# Fitting a nanobody to a PemK/MazF toxin

How does a binder cover a surface where hydrophobic side chains, positive charges and backbone polar groups lie side by side? Burying the greasy parts is favorable, but each polar group stripped of water needs a new partner. That is the problem posed by this bacterial PemK/MazF family toxin, from a type II toxin-antitoxin system.

The target sequence: MGTVPVGWYPKRGEVYIVHLDKPRPAIVLSVDPINKFALDVCVVGITTVEHKKFSMRVPIKKGDGNLNLDCWAKCDQVTTLEKTLLRYPAIGVLSIHTLTKIEEQVKICLGFI

The starting nanobody: QWQLVESGGGLVQAGGSLRLSCTASGFTISTFSVGWYRQTAGNEREWVALIFVSGSTRYADSVKGRFTISRDNAKNTVYLQMNSLKPEDTAVYYCTAYDLKEEDSEVEFYWGQGTPVTVSS

Modelled complex:
Amino acid sequence: MGTVPVGWYPKRGEVYIVHLDKPRPAIVLSVDPINKFALDVCVVGITTVEHKKFSMRVPIKKGDGNLNLDCWAKCDQVTTLEKTLLRYPAIGVLSIHTLTKIEEQVKICLGFI
Amino acid sequence: QWQLVESGGGLVQAGGSLRLSCTASGFTISTFSVGWYRQTAGNEREWVALIFVSGSTRYADSVKGRFTISRDNAKNTVYLQMNSLKPEDTAVYYCTAYDLKEEDSEVEFYWGQGTPVTVSS
């Protein structure tokens, strides 16, 4: 995980650059007790590619989460990652409005509603 | 070619000040989030400060109140004003800019070559 403060853990709604095949933005979706104590966190990836109106993606307006482009949360691709793949520090925190929409879309994508 | 060049490092006594500069050529620095990292021998790079496209700033706890990051768009330059320097601030300081790519969601990083800072006791 590189150099991070003692006691650090990623928080729900924070946006991180994540070291995957390439550095990419992602949103922490797992709850903070998991984020604090588990080795892994659940994230939703962010993409700059727009899909049609009925896609499984939630729009994130430019500036939300300190993202400098209009983006979309890939709510059909919930992913578990080791915390060491998150680049400290978080680049931003999503507004509660956007995070709530992402939560609802994830429930739809997983068949809960 | 796109470059970031750091400058302003040197030797300074504890309690002193330095201002580091990170000048971009080939691209407009204000369209990127820009950060300062530092590295001591045998260790991983440590985040120091960050300025976002919006102009908002973040600092590592170890430098809060002593360091200030700022941007001068006319000079295409980001600064790190370092005051009340301590021997533990001794490191090579790197600036980095990052951009979210429109076509594939990749975050692309640009790094400078680093500028050494030595704080003597």

All structures here are computed, as is every verdict on whether a change helps, hurts or preserves binding; none is measured. Numbering runs sequentially along each chain and follows no antibody scheme. Each trial changes binder residues in the working design, the best so far.

## Trial 1: T28->S, D104->G, V107->I

Q: The starting nanobody has no reliable pose from which to read contacts. What happens with T28->S in CDR1, plus D104->G and V107->I in CDR3?

A: The variant outperforms the start in silico and becomes the working design. G104 makes backbone hydrogen bonds to target T47 and T48. I107 rests against target I17, P23, R24 and P25, bonding backbone to backbone with P23, while S28 finds no lasting partner. The CDR3 changes seem the likelier contributors, though neither is isolated.

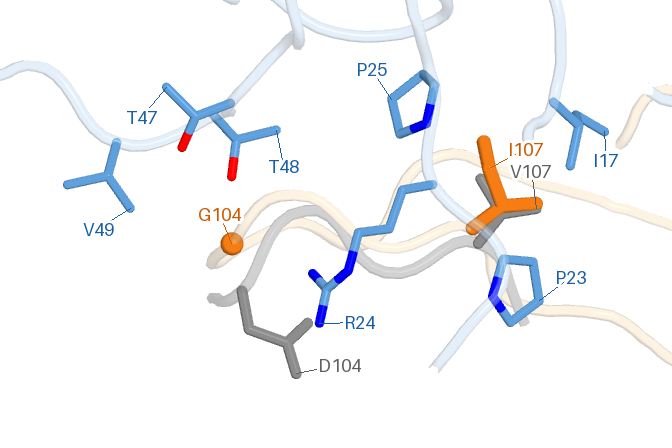
V107->I and D104->G, with old side chains gray, new ones orange, and target residues, including I17, P23, T47 and T48, blue. Throughout, dashed lines are the polar contacts of just the one model drawn; a bond that most other predictions lack is treated as absent in the text.

## Trial 2: E106->T

Q: In CDR3, E106 lies along target K22 and forms a salt bridge with it. How does the short, neutral replacement E106->T fare?

A: It is predicted to weaken binding and is set aside. The model no longer places the nanobody with confidence. An acidic group near the target lysine probably helps, and threonine's branching may also suit the loop less well.

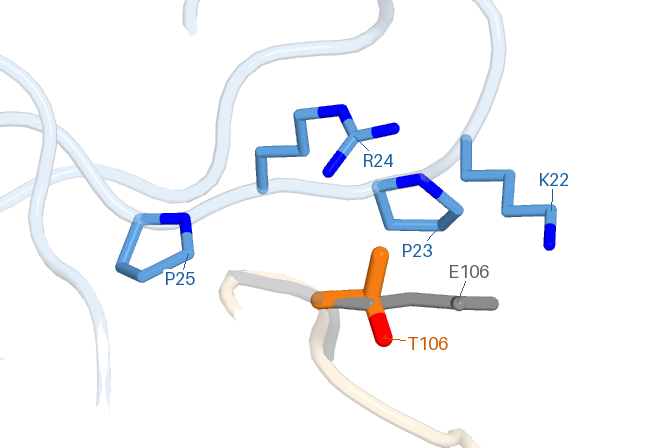
E106->T beside target K22, P23, R24 and P25.

## Trial 3: L100->F

Q: CDR3's L100 nestles among target P25, T48 and C71, its backbone hydrogen bonded to target N68. What does the larger hydrophobe of L100->F bring?

A: The variant is expected to be a much weaker binder, so leucine stays. No dependable pose emerges. The likely reason is steric: a rigid aromatic ring may not fit a hollow that accepts an aliphatic chain.

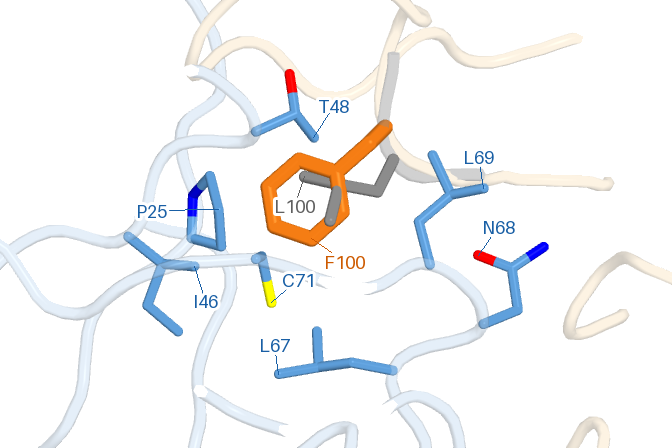
L100->F among target P25, T48, L67, L69 and C71.

## Trial 4: Y98->R, E102->N, E103->N

Q: In CDR3, Y98 touches target I17 and I91, E102 contacts target L69 and bonds through its backbone to T48, and E103 grazes target T48 and V49. What follows from Y98->R, E102->N and E103->N?

A: By the model, this variant is far less likely to bind, and it is dropped. Its placement is uncertain. Arginine may be costly beside two isoleucines, but the loop also loses two negative charges.

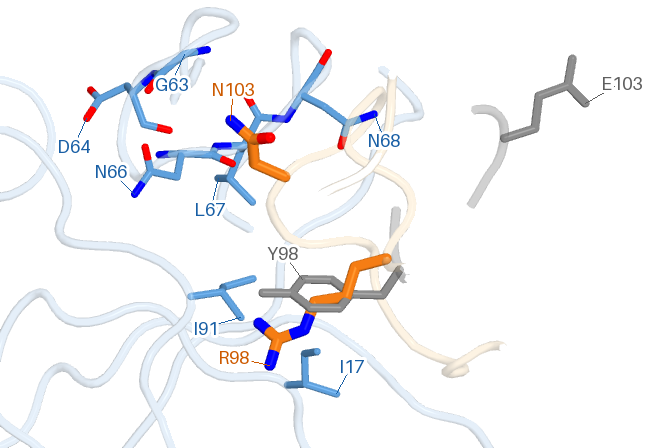
Y98->R and E103->N, laid onto the working design's pose, with target I17, N66, N68 and I91.

## Trial 5: K101->I, I107->Q, F109->I

Q: K101 bonds to target T48 through its backbone, I107 covers target I17 and P23 through P25, and F109 meets target I17, P23 and R87. How does CDR3 take K101->I, I107->Q and F109->I?

A: The combination underperforms in silico and is not kept. With no trustworthy pose, one can only suspect that polar glutamine is a poor match for a largely hydrophobic patch.

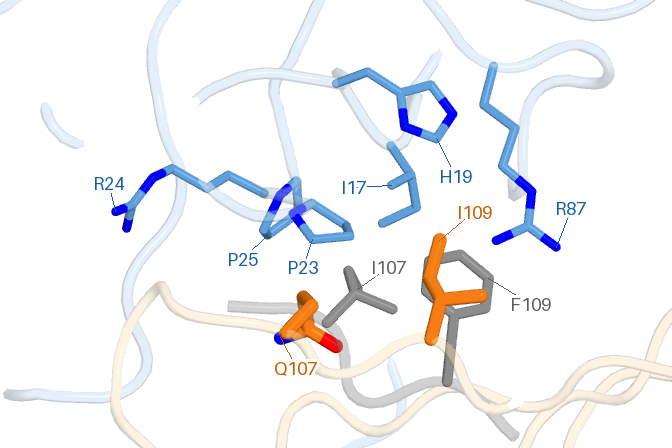
I107->Q and F109->I near target I17, P23, P25 and R87.

## Trial 6: Y98->F, E106->W, I107->V

Q: Y98->F removes a hydroxyl near target I17 and I91, E106->W replaces the partner of target K22, and I107->V trims the side chain over target P23 and P25. What is their joint effect?

A: Weaker binding is predicted, and the working design stands. The pose is unresolved. Losing the acid echoes trial 2, and valine may cover its patch less fully.

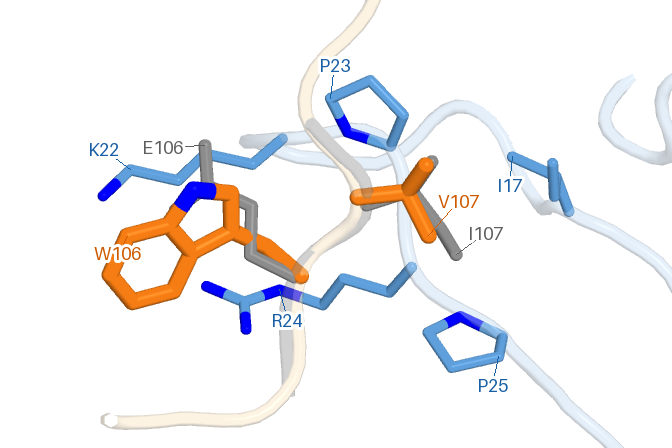
I107->V and E106->W with target I17, K22, P23 and P25.

## Trial 7: F52->S, D99->Y, K101->L, G104->H

Q: CDR2's F52 leans on target N66 and I91. In CDR3, D99 hydrogen bonds to target N68, and the K101 and G104 backbones to target T48. What comes of F52->S, D99->Y, K101->L and G104->H?

A: They are predicted to weaken binding greatly, and none is retained. The model settles on no clear arrangement. Removing an aromatic contact and crowding the glycine position are both plausible costs.

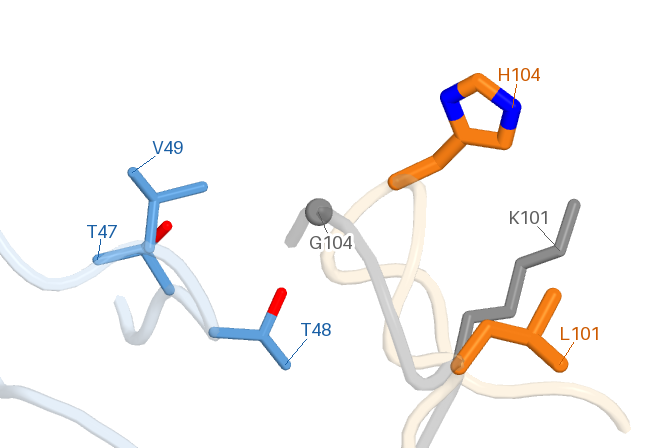
G104->H and K101->L beside target T47, T48 and V49.

## Trial 8: F109->E

Q: The ring of F109 in CDR3 lies against target I17, P23 and R87. What happens when F109->E trades it for a carboxylate?

A: This variant is expected to be a much stronger binder and becomes the working design. E109 forms a salt bridge with target R87, suggesting that the arginine is better served by an opposite charge than by a ring.

Other contacts shift too. Binder V53 reaches target N68, and binder S105 exchanges a hydrogen bond to target R24 for bonds to target K74 and the I46 backbone. Binder L100 loses its backbone bond to target N68.

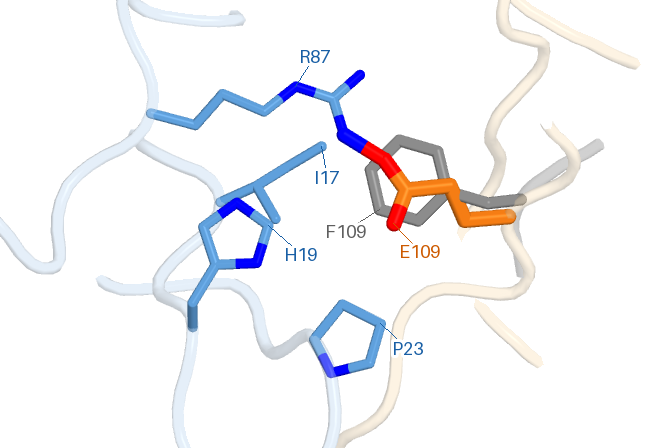
F109->E with target I17, H19, P23 and R87.

## Trial 9: T31->H, R58->M, L100->V

Q: T31 in CDR1 brushes target N68, R58 in CDR2 hydrogen bonds to the target A90 backbone, and L100 now contacts target P25, T48, L67, L69 and C71. Where do T31->H, R58->M and L100->V lead?

A: Predicted binding is about the same, so the working design is unchanged. H31 still only skims target N68, M58 lies against target P89, and V100 keeps all of leucine's neighbors but L67. Binder S105 loses its bond to target I46. The hollow apparently tolerates a smaller aliphatic residue, although offsetting effects are possible.

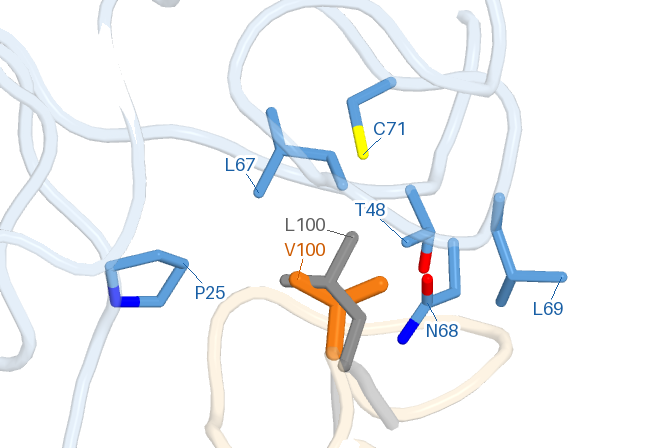
L100->V among target P25, T48, L67, L69 and C71.

## Trial 10: I107->Y

Q: I107 sits on target I17, P23, R24 and P25. How does this patch respond to the aromatic ring of I107->Y?

A: The variant underperforms by a wide margin in silico, and isoleucine stays. Y107 keeps the backbone bond to target P23 and reaches I91, but leaves R24. Binder Y37 gains contact with target R87, while binder V53 loses target N68 and binder S105 loses target I46 and K74. The ring probably displaces the neighboring loop.

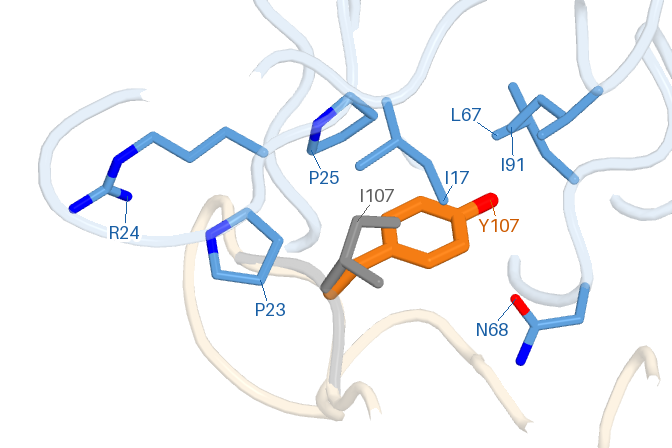
I107->Y with target I17, P23, R24, P25 and I91.

## Trial 11: Y98->S, K101->D, S105->L

Q: Y98 contacts target I17 and I91, and K101's backbone bonds to target T48. S105 sits against target T47, hydrogen bonding to R24, I46 and K74. What do Y98->S, K101->D and S105->L do?

A: The model rates binding far less likely, and they are discarded. No reliable complex results. Leucine cannot reproduce serine's side-chain hydrogen bonds, which may matter alongside the lost ring and reversed charge.

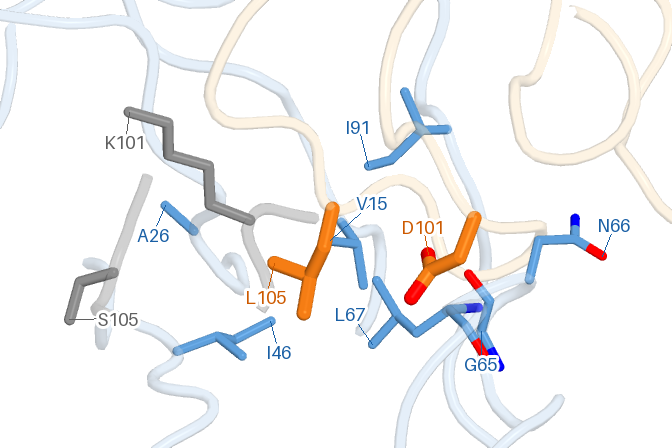
S105->L and K101->D, laid onto the working design's pose, with target A26, I46, N66 and L67.

## Trial 12: V53->T, R58->Y, S105->V, E109->S

Q: In CDR2, V53 touches target N68 and R58 bonds to target A90; in CDR3, S105 adjoins target T47 and E109 pairs with target R87. What about V53->T, R58->Y, S105->V and E109->S?

A: A much weaker binder is expected, so the working design holds. The pose is in doubt, but giving up the carboxylate favored in trial 8 is a likely part of the cost.

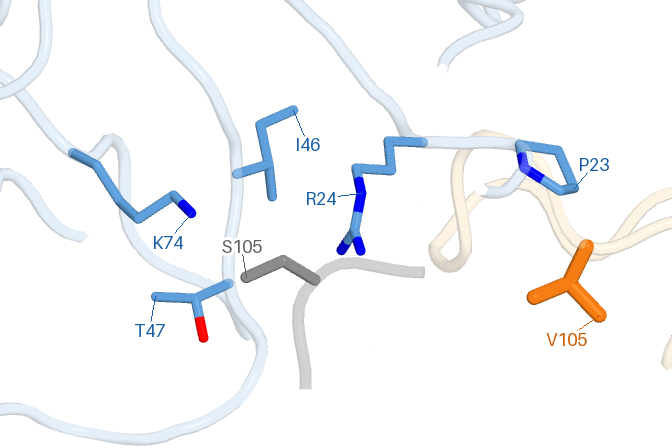
S105->V, laid onto the working design's pose, near target R24, I46, T47 and K74.

## Trial 13: S33->R, E103->A, E106->D

Q: CDR1's S33 makes glancing contact with target N68, as E103 does with target T48 and V49, while E106 bridges to target K22. How do S33->R, E103->A and E106->D compare?

A: Together they are predicted to weaken binding and are left behind. R33 bonds to the target N66 backbone, A103's backbone bonds to target T48, and D106 touches target K22 without a salt bridge. Elsewhere the binder gains packing on target R87 but loses contacts with A90 and I91. These mixed shifts single out no cause.

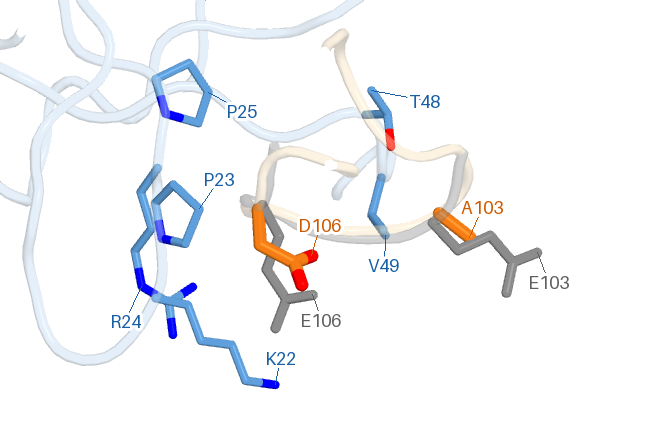
E106->D and E103->A with target K22, T48 and V49.

## Trial 14: R58->N, Y98->N, G104->S

Q: R58 bonds to target A90, Y98 spans target I17 and I91, and G104's backbone holds target T47 and T48. What results from R58->N, Y98->N and G104->S?

A: The variant roughly ties in silico, and the working design remains. N58 has no stable contact, N98 retains target I17, and S104 preserves glycine's backbone bonds, though binder S105 loses bonds to target R24 and I46. None of the three old side chains appears indispensable.

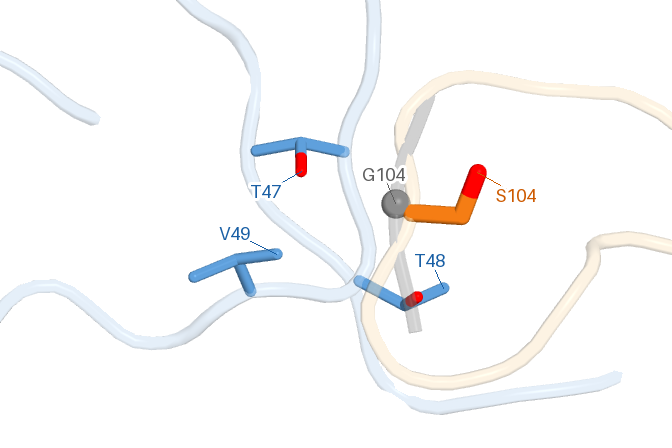
G104->S beside target T47, T48 and V49.

## Trial 15: S33->R, D99->S, I107->M, E109->W

Q: S33 grazes target N68, D99 bonds to it, I107 covers the patch around target P23, and E109 pairs with target R87. How do S33->R, D99->S, I107->M and E109->W fare?

A: They underperform heavily in silico and are not adopted. The nanobody cannot be placed reliably. Putting an aromatic ring back at binder position 109 probably contributes, given trial 8.

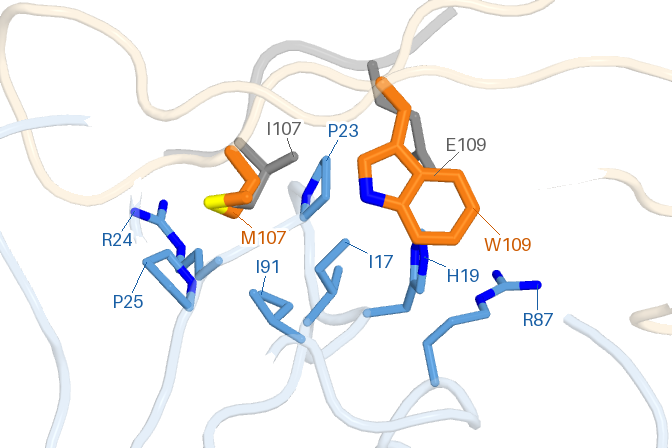
I107->M and E109->W near target I17, P23, P25 and R87.

## Trial 16: Y98->I, E103->V, S105->P, E106->W

Q: Y98 meets target I17 and I91, E103 skims target T48 and V49, S105 bonds to target R24, I46 and K74, and E106 pairs with target K22. What if Y98->I, E103->V, S105->P and E106->W make CDR3 more hydrophobic?

A: Far weaker binding is predicted, and the set is rejected. There is no credible pose to inspect. Proline lacks both serine's hydroxyl and its backbone NH, which may compound the loss of the neighboring acid.

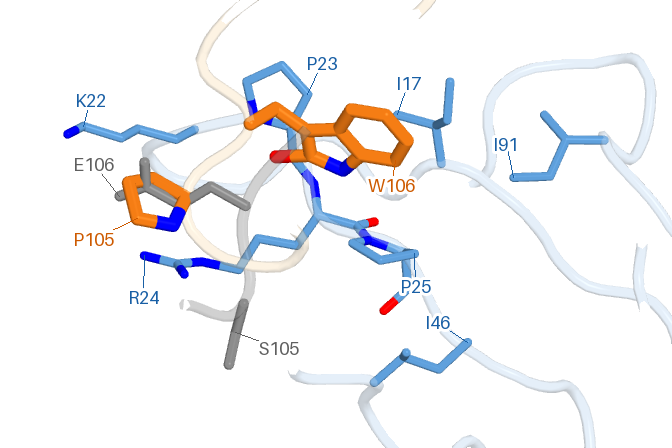
E106->W and S105->P with target K22, R24, P25 and I46.

## Trial 17: F52->T, Y98->T, E106->L, E109->H

Q: F52 and Y98 both touch target I91, while E106 and E109 pair with target K22 and R87. What is the effect of F52->T, Y98->T, E106->L and E109->H?

A: This variant is much less likely to bind, by the model, and goes no further. Its contacts cannot be assigned. Removing both acids facing the target's positive charges is a reasonable explanation, and the lost rings may add to it.

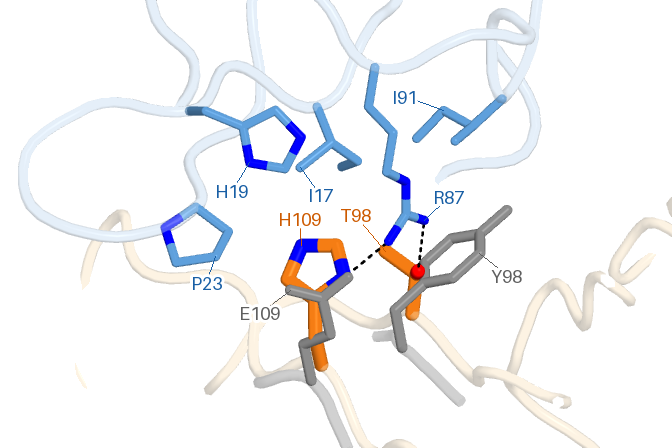
Y98->T and E109->H near target I17, R87 and I91.

## Trial 18: I29->F, D99->R, K101->R, E106->D

Q: CDR1's I29 has no regular target contact, D99 bonds to target N68, K101's backbone bonds to target T48, and E106 bridges to target K22. What do I29->F, D99->R, K101->R and E106->D yield?

A: They are predicted to strengthen binding, and all enter the working design. F29 stays off the interface, R99 just brushes target N68, R101 keeps the backbone bond, and D106 touches target K22 without the bridge. Binder L100 regains its backbone bond to target N68, while binder V53 and S105 lose target N68 and I46, respectively. The contacts do not explain the gain.

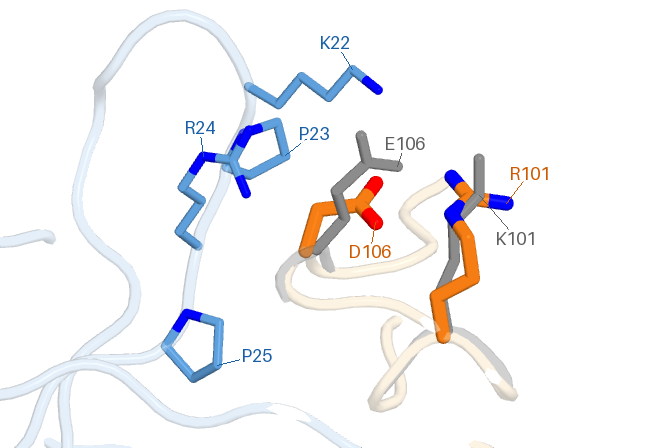
E106->D and K101->R with target K22, P23, R24 and P25.

## Trial 19: Y98->N, S105->H, D106->E

Q: Y98 contacts target I17 and I91, S105 now bonds to target R24 and T47, and D106 rests on target K22. Where do Y98->N, S105->H and D106->E take the design?

A: The variant is expected to be a weaker binder and is not carried forward. N98 keeps only target I17, H105 bonds to target T47 and K74 but not R24, and E106 restores the salt bridge. Binder L100 gains target I46, and binder R58 loses target A90. Since trial 14 tolerates N98 and earlier working designs carry E106, histidine's bulk is a plausible but unproven cause.

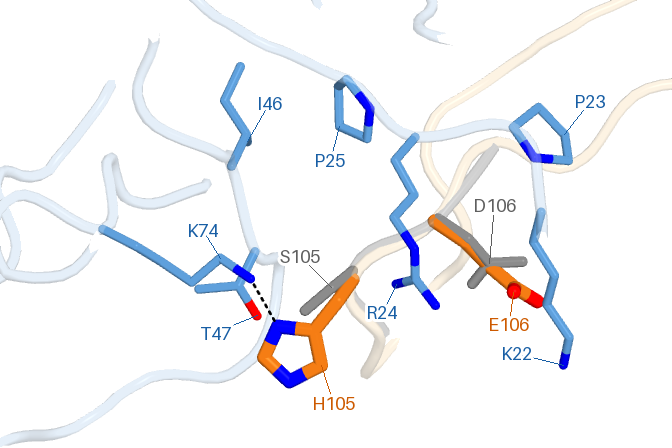
S105->H and D106->E with target K22, R24, T47 and K74.

## What this target wants

The best design overall comes from trial 18 and carries the changes of trials 1 and 8. It far outperforms the start in silico, with a confidently modelled interface.

Its sequence: QWQLVESGGGLVQAGGSLRLSCTASGFSFSTFSVGWYRQTAGNEREWVALIFVSGSTRYADSVKGRFTISRDNAKNTVYLQMNSLKPEDTAVYYCTAYRLREEGSDIEEYWGQGTPVTVSS

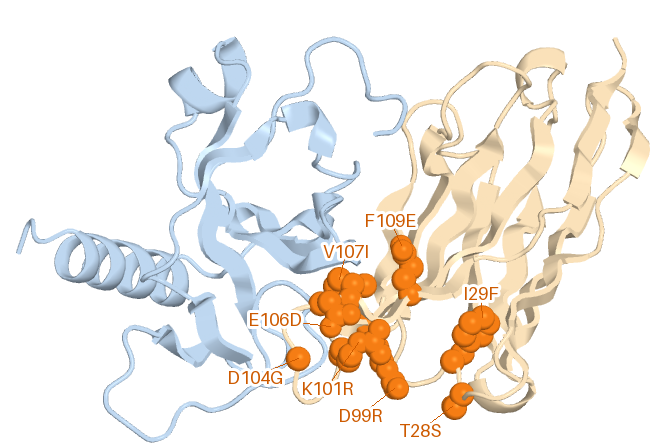
The whole final complex, with the target pale blue, the binder pale orange, and side chains that differ from the start as orange spheres.

The predictions favor an interface carried by CDR3, with aliphatic side chains at two binder positions: leucine or perhaps valine at 100, in the hollow around target P25 and C71, and isoleucine at 107, over target I17 and P23. Between them, the loop's backbone bonds to target R24, T47 and T48, and small residues seem preferred: glycine or serine at 104 and serine at 105.

Glutamate at binder position 109, facing target R87, is the clearest single predicted gain. The best designs also keep an acid at 106 beside target K22, with or without a salt bridge. Around this core, binder F52 and Y98 cover target I91, while framework Y37 and W47 meet target Y88.

The predictions argue against aromatic rings at binder positions 100, 107 and 109, against neutral replacements for the acids at 106 and 109, and, less certainly, against bulk at 104 and 105.